The starting design is a nanobody set against an MSMEG_0570 family nitrogen starvation response protein from Alphaproteobacteria.

Target: MPEVRFTIRWPDGTRRDCYSPSTVIREHLVSGAVLPLPVFLATIRTGLGAASRRVEERYGRPCGIVARELAEIESTARRQSAEGHVTVESLS

Starting nanobody: QLQLVESGGGLVQAGGSMRLSCAASGSIIGSLIGWHRQAPGKQRELVAAIWRGAAVYDDSVKGRFTISRDNTKNTVYLQMNSLKVEDTAVYYCARMGVLRGFRYYWGQGTQVTVSS

Numbering runs sequentially along each chain. In the nanobody's CDR1, L32 rests on target P36 and V39. In CDR2, W51 lies against target V30, L35 and T43, and V56 against P38, V39 and A42. In CDR3, V98, L99 and F102 meet the target's strands. All structures and binding effects here, however plausible, are computed rather than measured.

## Round 1

Problem: Nanobody R52 grazes target R26, E27, H28 and L29. What does R to T at position 52 do?

Solution: The mutation is expected to hurt. The nanobody cannot be placed reliably, perhaps because short, branched threonine lacks arginine's reach.

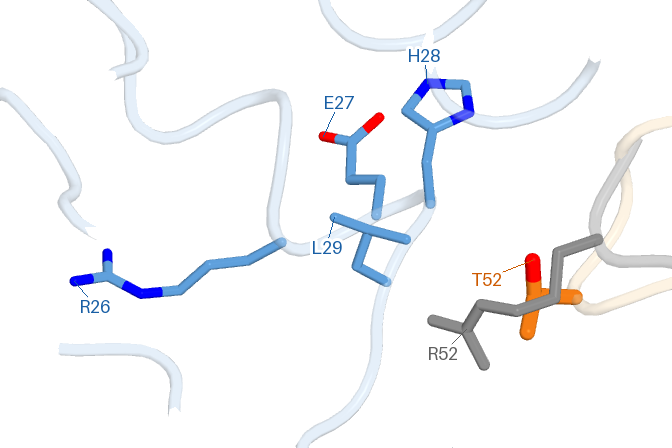
R to T at position 52, with the old side chain gray, the new one orange and target R26, E27, H28 and L29 blue. Throughout, dashed lines are the polar contacts of just the one model drawn; the text follows the consensus of the predictions, so the two can differ.

## Round 2

Problem: Nanobody L32 touches target P36 and V39, while V98 touches A33 and L35 and shares a backbone hydrogen bond with V34. What about L to V at position 32 with V to I at position 98?

Solution: The prediction hardly moves. V32 keeps leucine's partners, and I98 loses its packing but retains the backbone bond, which may matter more.

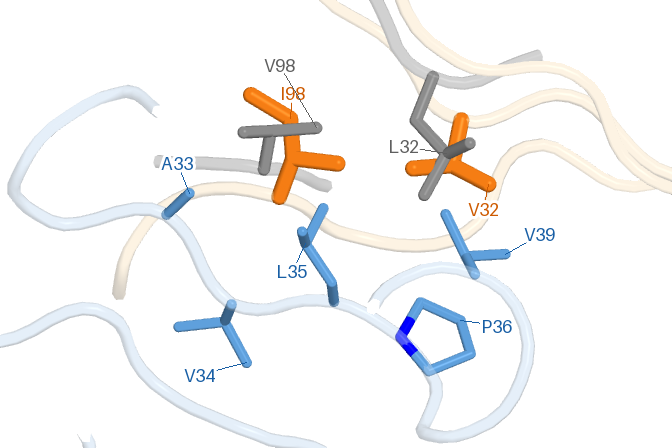
L to V at position 32 and V to I at position 98, near target V34, P36 and V39.

## Round 3

Problem: Nanobody R52 skims target R26 to L29, and L99 leans on target G32. How does R to Q at position 52 fare with L to Y at position 99?

Solution: The pair comes out behind in the prediction. Its placement is uncertain, and either mutation could be responsible.

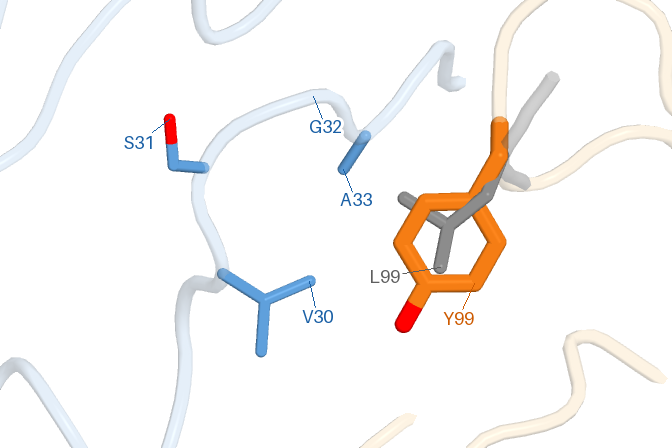
L to Y at position 99, near target V30 to A33.

## Round 4

Problem: Nanobody Y104 only brushes target P36 and H85. Does Y to S at position 104 matter?

Solution: Predicted affinity stays about level. S104 has no lasting contact. Nanobody L32 loses target P36 and F102 loses V34 and H85, possibly offset by a new backbone hydrogen bond between R52 and target H28.

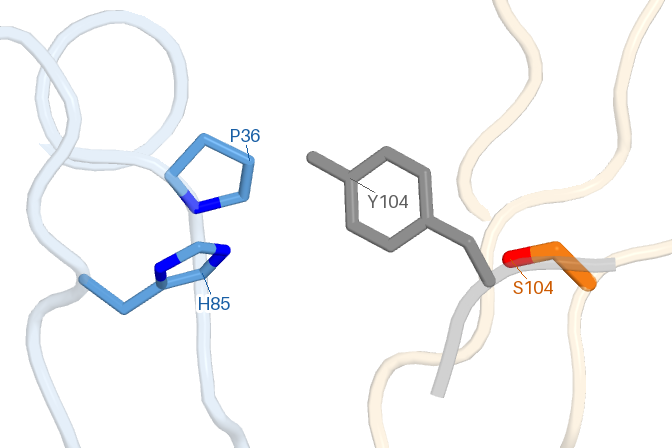
Y to S at position 104, near target P36 and H85.

## Round 5

Problem: Nanobody R52 lies loosely along target R26 to L29. What follows from R to W at position 52?

Solution: The modelled interaction gets weaker. No dependable arrangement emerges, and the bulky indole may be hard to accommodate here.

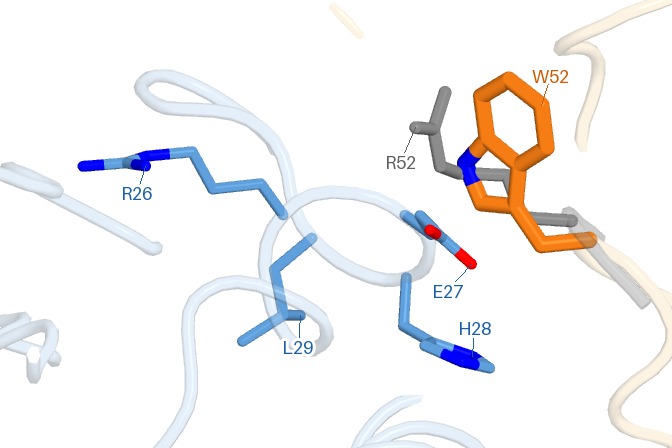
R to W at position 52, near target R26 to L29.

## Round 6

Problem: From the same light contact with target R26 to L29, how does R to H at position 52 fare?

Solution: It is expected to reduce affinity, and the placement is unsettled. Histidine, shorter and mostly neutral, probably substitutes poorly for arginine.

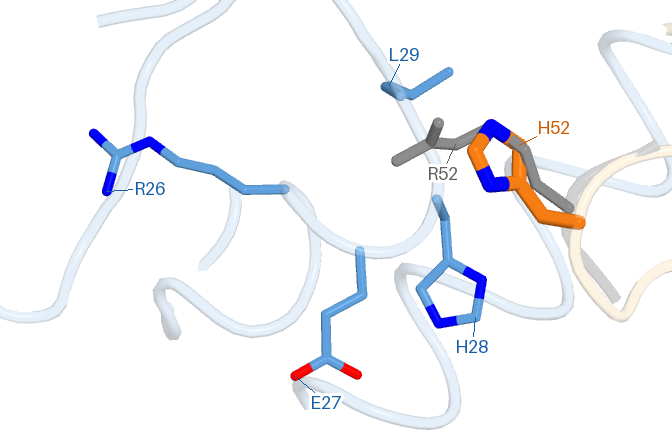
R to H at position 52, near target R26 to L29.

## Round 7

Problem: Nanobody G53 has no persistent partner on the target. What does G to L at position 53 do?

Solution: It comes out ahead in the prediction and becomes the best design so far. L53 rests against target H28, whose backbone now accepts a hydrogen bond from nanobody R52. Leucine plausibly adds packing while steadying a loop that glycine leaves flexible.

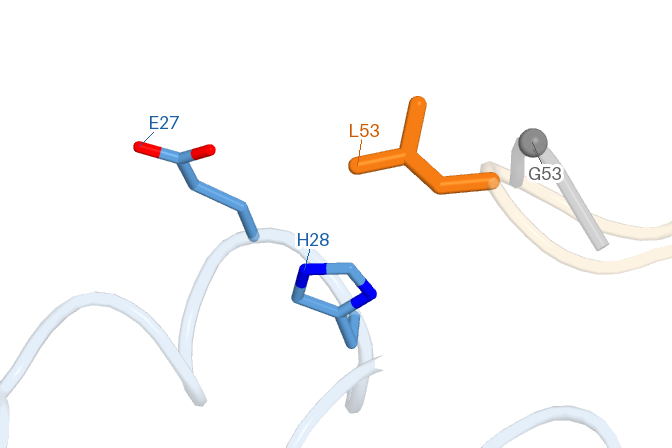
G to L at position 53, near target E27 and H28.

## Round 8

Problem: Nanobody R52 now hydrogen-bonds to the backbone of target R26, E27 and H28 and lies against H28. What about R to N at position 52?

Solution: This mutation is expected to hurt. N52 only skims target E27 and H28, and is probably too short to make those bonds.

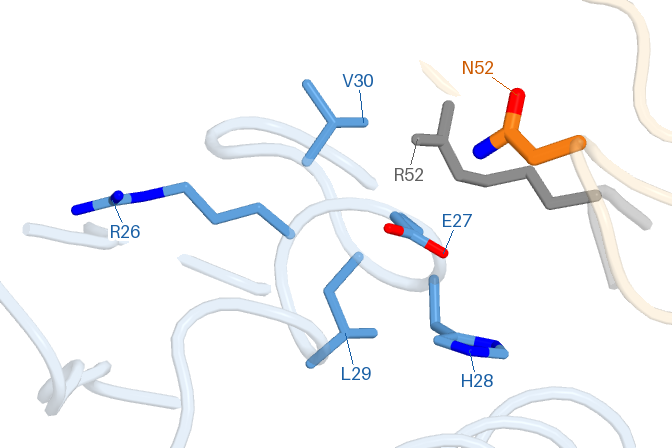
R to N at position 52, near target R26 to V30.

## Round 9

Problem: With nanobody R52 bonded to the target backbone from R26 to H28, what does R to F at position 52 bring?

Solution: The prediction is roughly a tie, so arginine stays. F52 meets target V30. Nanobody W51 trades target A33 for V39, L32 loses P36 and L99 loses A33. The new nonpolar contacts may compensate for the missing bonds.

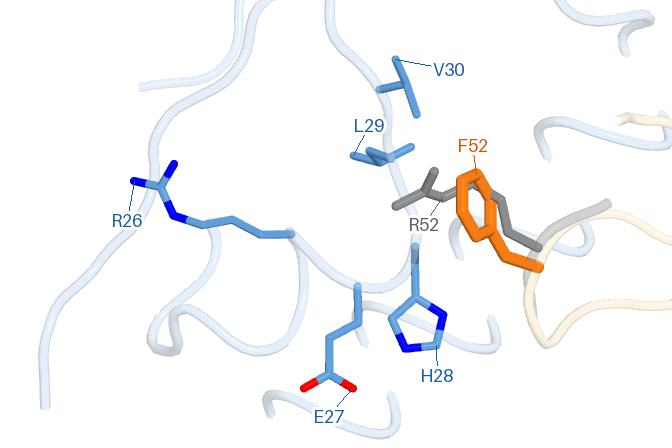
R to F at position 52, near target R26 to V30.

## Round 10

Problem: Nanobody F102 sits against target V34 and H85. What is the effect of F to Y at position 102?

Solution: Little change in affinity is expected. Y102 holds no steady contact, nanobody R52 loses its packing with target H28, and L99 loses A33. These contacts seem to contribute little.

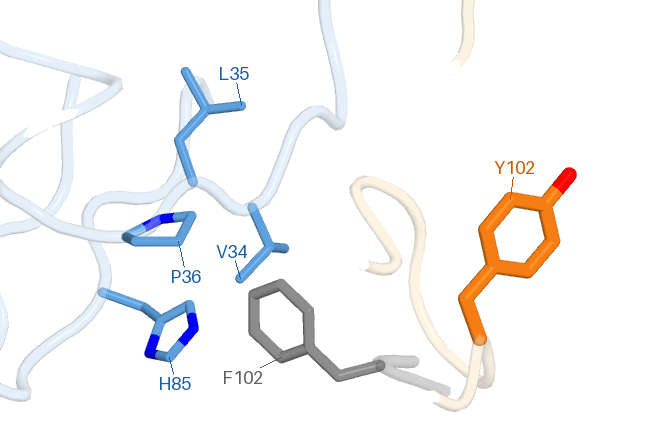
F to Y at position 102, near target V34 and H85.

## Round 11

Problem: Nanobody V98 bonds to the backbone of target V34 and touches L35, while F102 meets V34 and H85. What about V to T at position 98 with F to V at position 102?

Solution: The modelled interaction is much the same. Both positions lose their packing, but T98 keeps the backbone bond, again suggesting that this is the more important feature.

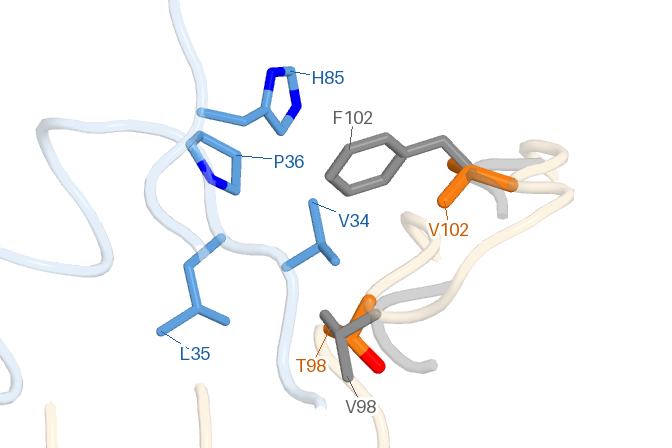
V to T at position 98 and F to V at position 102, near target V34, L35 and H85.

## Round 12

Problem: Nanobody M96 makes no lasting target contact. How does M to R at position 96 fare?

Solution: It is expected to enhance affinity greatly, and joins L53 in the best design so far. R96 hydrogen-bonds to target H85 and the backbone of V34. Its long side chain, tipped with donors, apparently gains more than is lost as nanobody R52 releases target H28 and L99 releases A33.

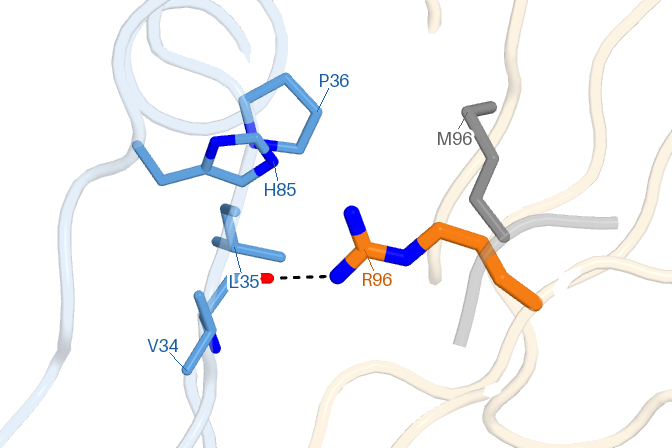
M to R at position 96, near target V34 and H85.

## Round 13

Problem: Nanobody R52 now bonds to the backbone of target R26 and E27. What does R to Y at position 52 do?

Solution: The variant comes out far behind in the prediction. Y52 rests on target E27 without those bonds. Nanobody W51 trades target A33 for V39, and F102 loses V34. The missing bonds may matter, but cannot alone explain why phenylalanine is tolerated in the earlier design.

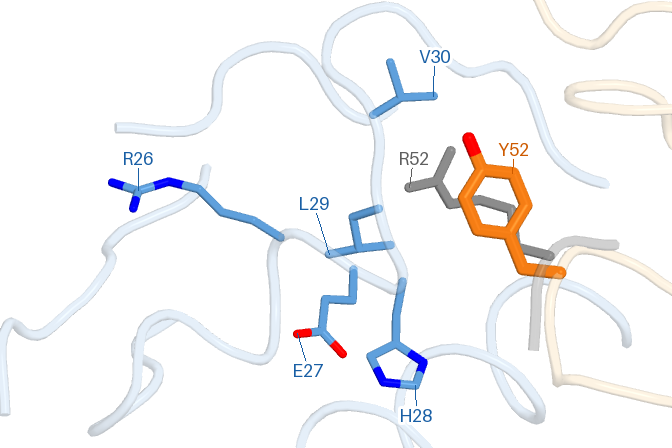
R to Y at position 52, near target R26 to V30.

## Round 14

Problem: Nanobody W51 covers target V30, A33, L35 and T43, while G97 has no regular partner. What follows from W to Y at position 51 with G to H at position 97?

Solution: The modelled interaction gets stronger, and both mutations are carried forward. Y51 keeps target L35 and T43, and H97 makes no steady contact. Nanobody R52, L99 and F102 regain target H28, A33 and H85 respectively, while R52 loses its bond to R26 and R96 its bond to H85. The loops may settle differently, but neither mutation can be credited alone.

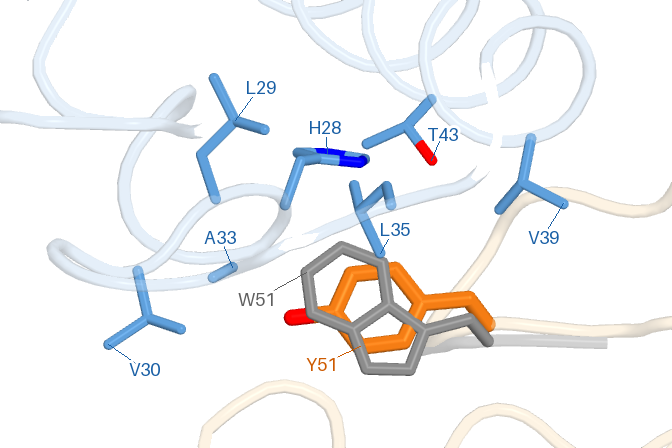
W to Y at position 51, near target V30, A33, L35 and T43.

## Round 15

Problem: Nanobody A54 nestles against A42 and T43 on a target helix. What about A to K at position 54?

Solution: A large drop in affinity is expected, with no reliable placement. Long, charged lysine probably cannot fit where a methyl group sits.

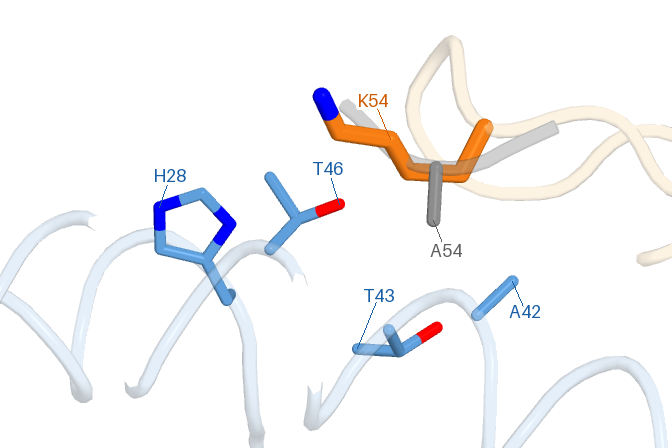
A to K at position 54, near target A42, T43 and T46.

## Round 16

Problem: Nanobody Y51 lies on target L35 and T43. How does Y to D at position 51 fare?

Solution: The modelled interaction gets much weaker, and the arrangement is unclear. Aspartate likely removes the ring's packing and puts a charge against a largely nonpolar patch.

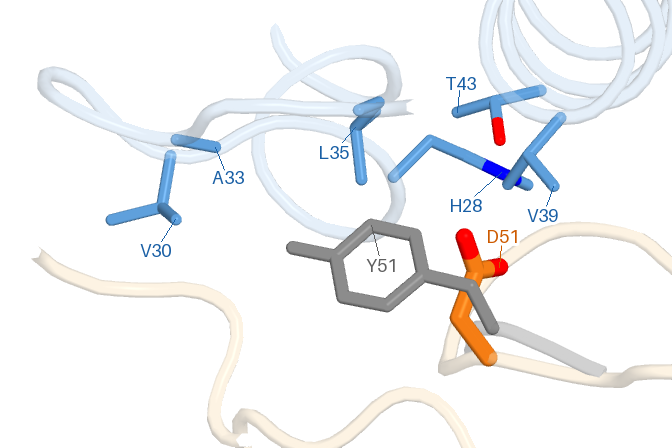
Y to D at position 51, overlaid on the earlier design's pose near target L35 and T43.

## Round 17

Problem: Nanobody R52 bonds to the backbone of target E27 and touches H28, while V98 lines target A33 to L35. What does R to H at position 52 do alongside V to L at position 98?

Solution: Together they are expected to hurt badly, leaving no trustworthy pose. Round 6 makes histidine a suspect, but leucine's share is unknown.

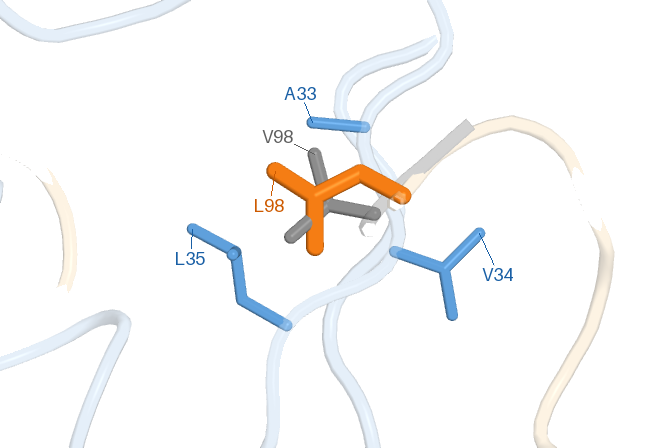
V to L at position 98, near target A33, V34 and L35.

## Round 18

Problem: Nanobody F102 contacts target V34 and H85. What comes of F to R at position 102?

Solution: The designs finish about even in the prediction, so phenylalanine stays. R102 lies against target H85 and hydrogen-bonds to it, perhaps balancing the loss of V34.

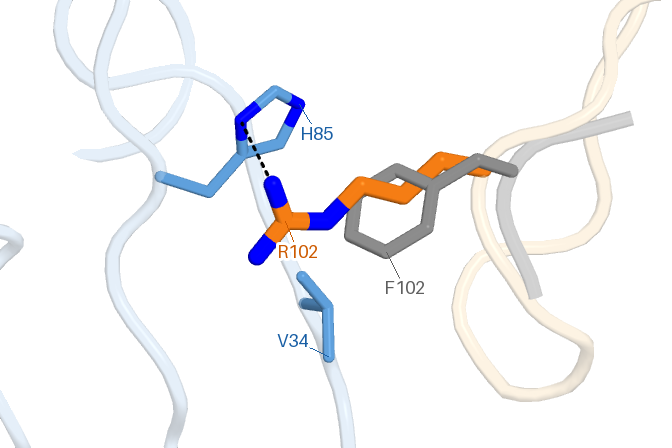
F to R at position 102, near target V34 and H85.

## Round 19

Problem: Nanobody L32 meets target P36 and V39, and V98 runs along target A33 to L35. What about L to R at position 32 with V to W at position 98?

Solution: This pair comes out far behind in the prediction and cannot be placed with confidence. Charge on a nonpolar patch, bulk beside the strand, or both could be the cause.

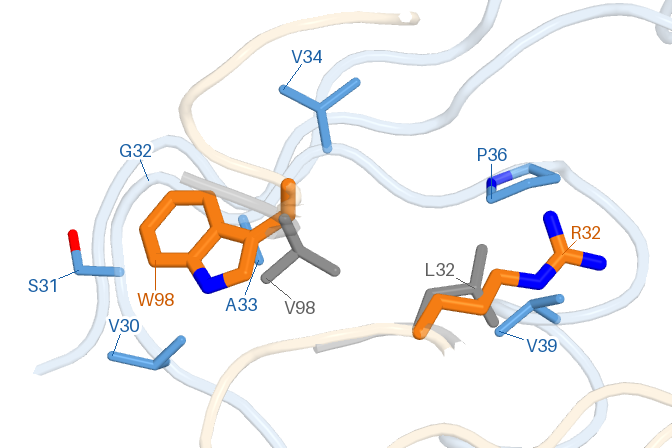
L to R at position 32 and V to W at position 98, overlaid on the earlier design's pose near target V34, P36 and V39.

## What this target wants

The best design overall comes from round 14. It comes out far ahead of the start in the prediction, with a confidently modelled interface.

Final nanobody: QLQLVESGGGLVQAGGSMRLSCAASGSIIGSLIGWHRQAPGKQRELVAAIYRLAAVYDDSVKGRFTISRDNTKNTVYLQMNSLKVEDTAVYYCARRHVLRGFRYYWGQGTQVTVSS

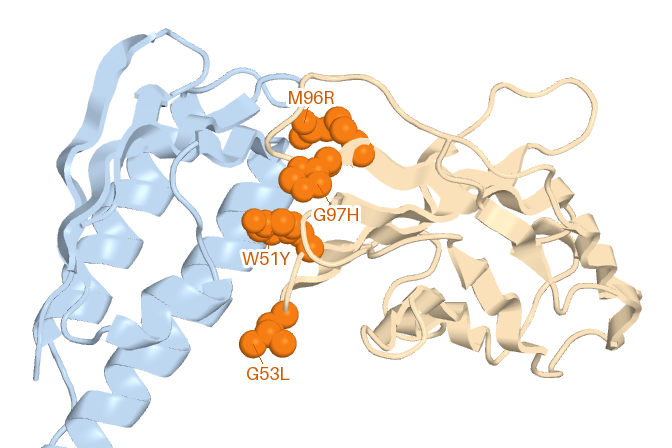
The final complex, with the target pale blue, the nanobody pale orange and side chains that differ from the start as orange spheres.

The predictions favor leucine at nanobody position 53, against target H28, and especially arginine at 96, reaching the backbone of target V34. Nanobody Y51 and H97 are favored as a pair, with the ring at 51 covering target L35 and T43. They also favor keeping arginine at 52 near target E27, a small residue at 54, an aliphatic one at 32, and a beta-branched one at 98 that preserves the backbone bond to target V34. Nanobody positions 102 and 104 appear more forgiving.

The changes to avoid, as predicted, are aspartate at 51, lysine at 54, arginine at 32 combined with tryptophan at 98, and most replacements at 52, where only phenylalanine holds level, in an earlier design.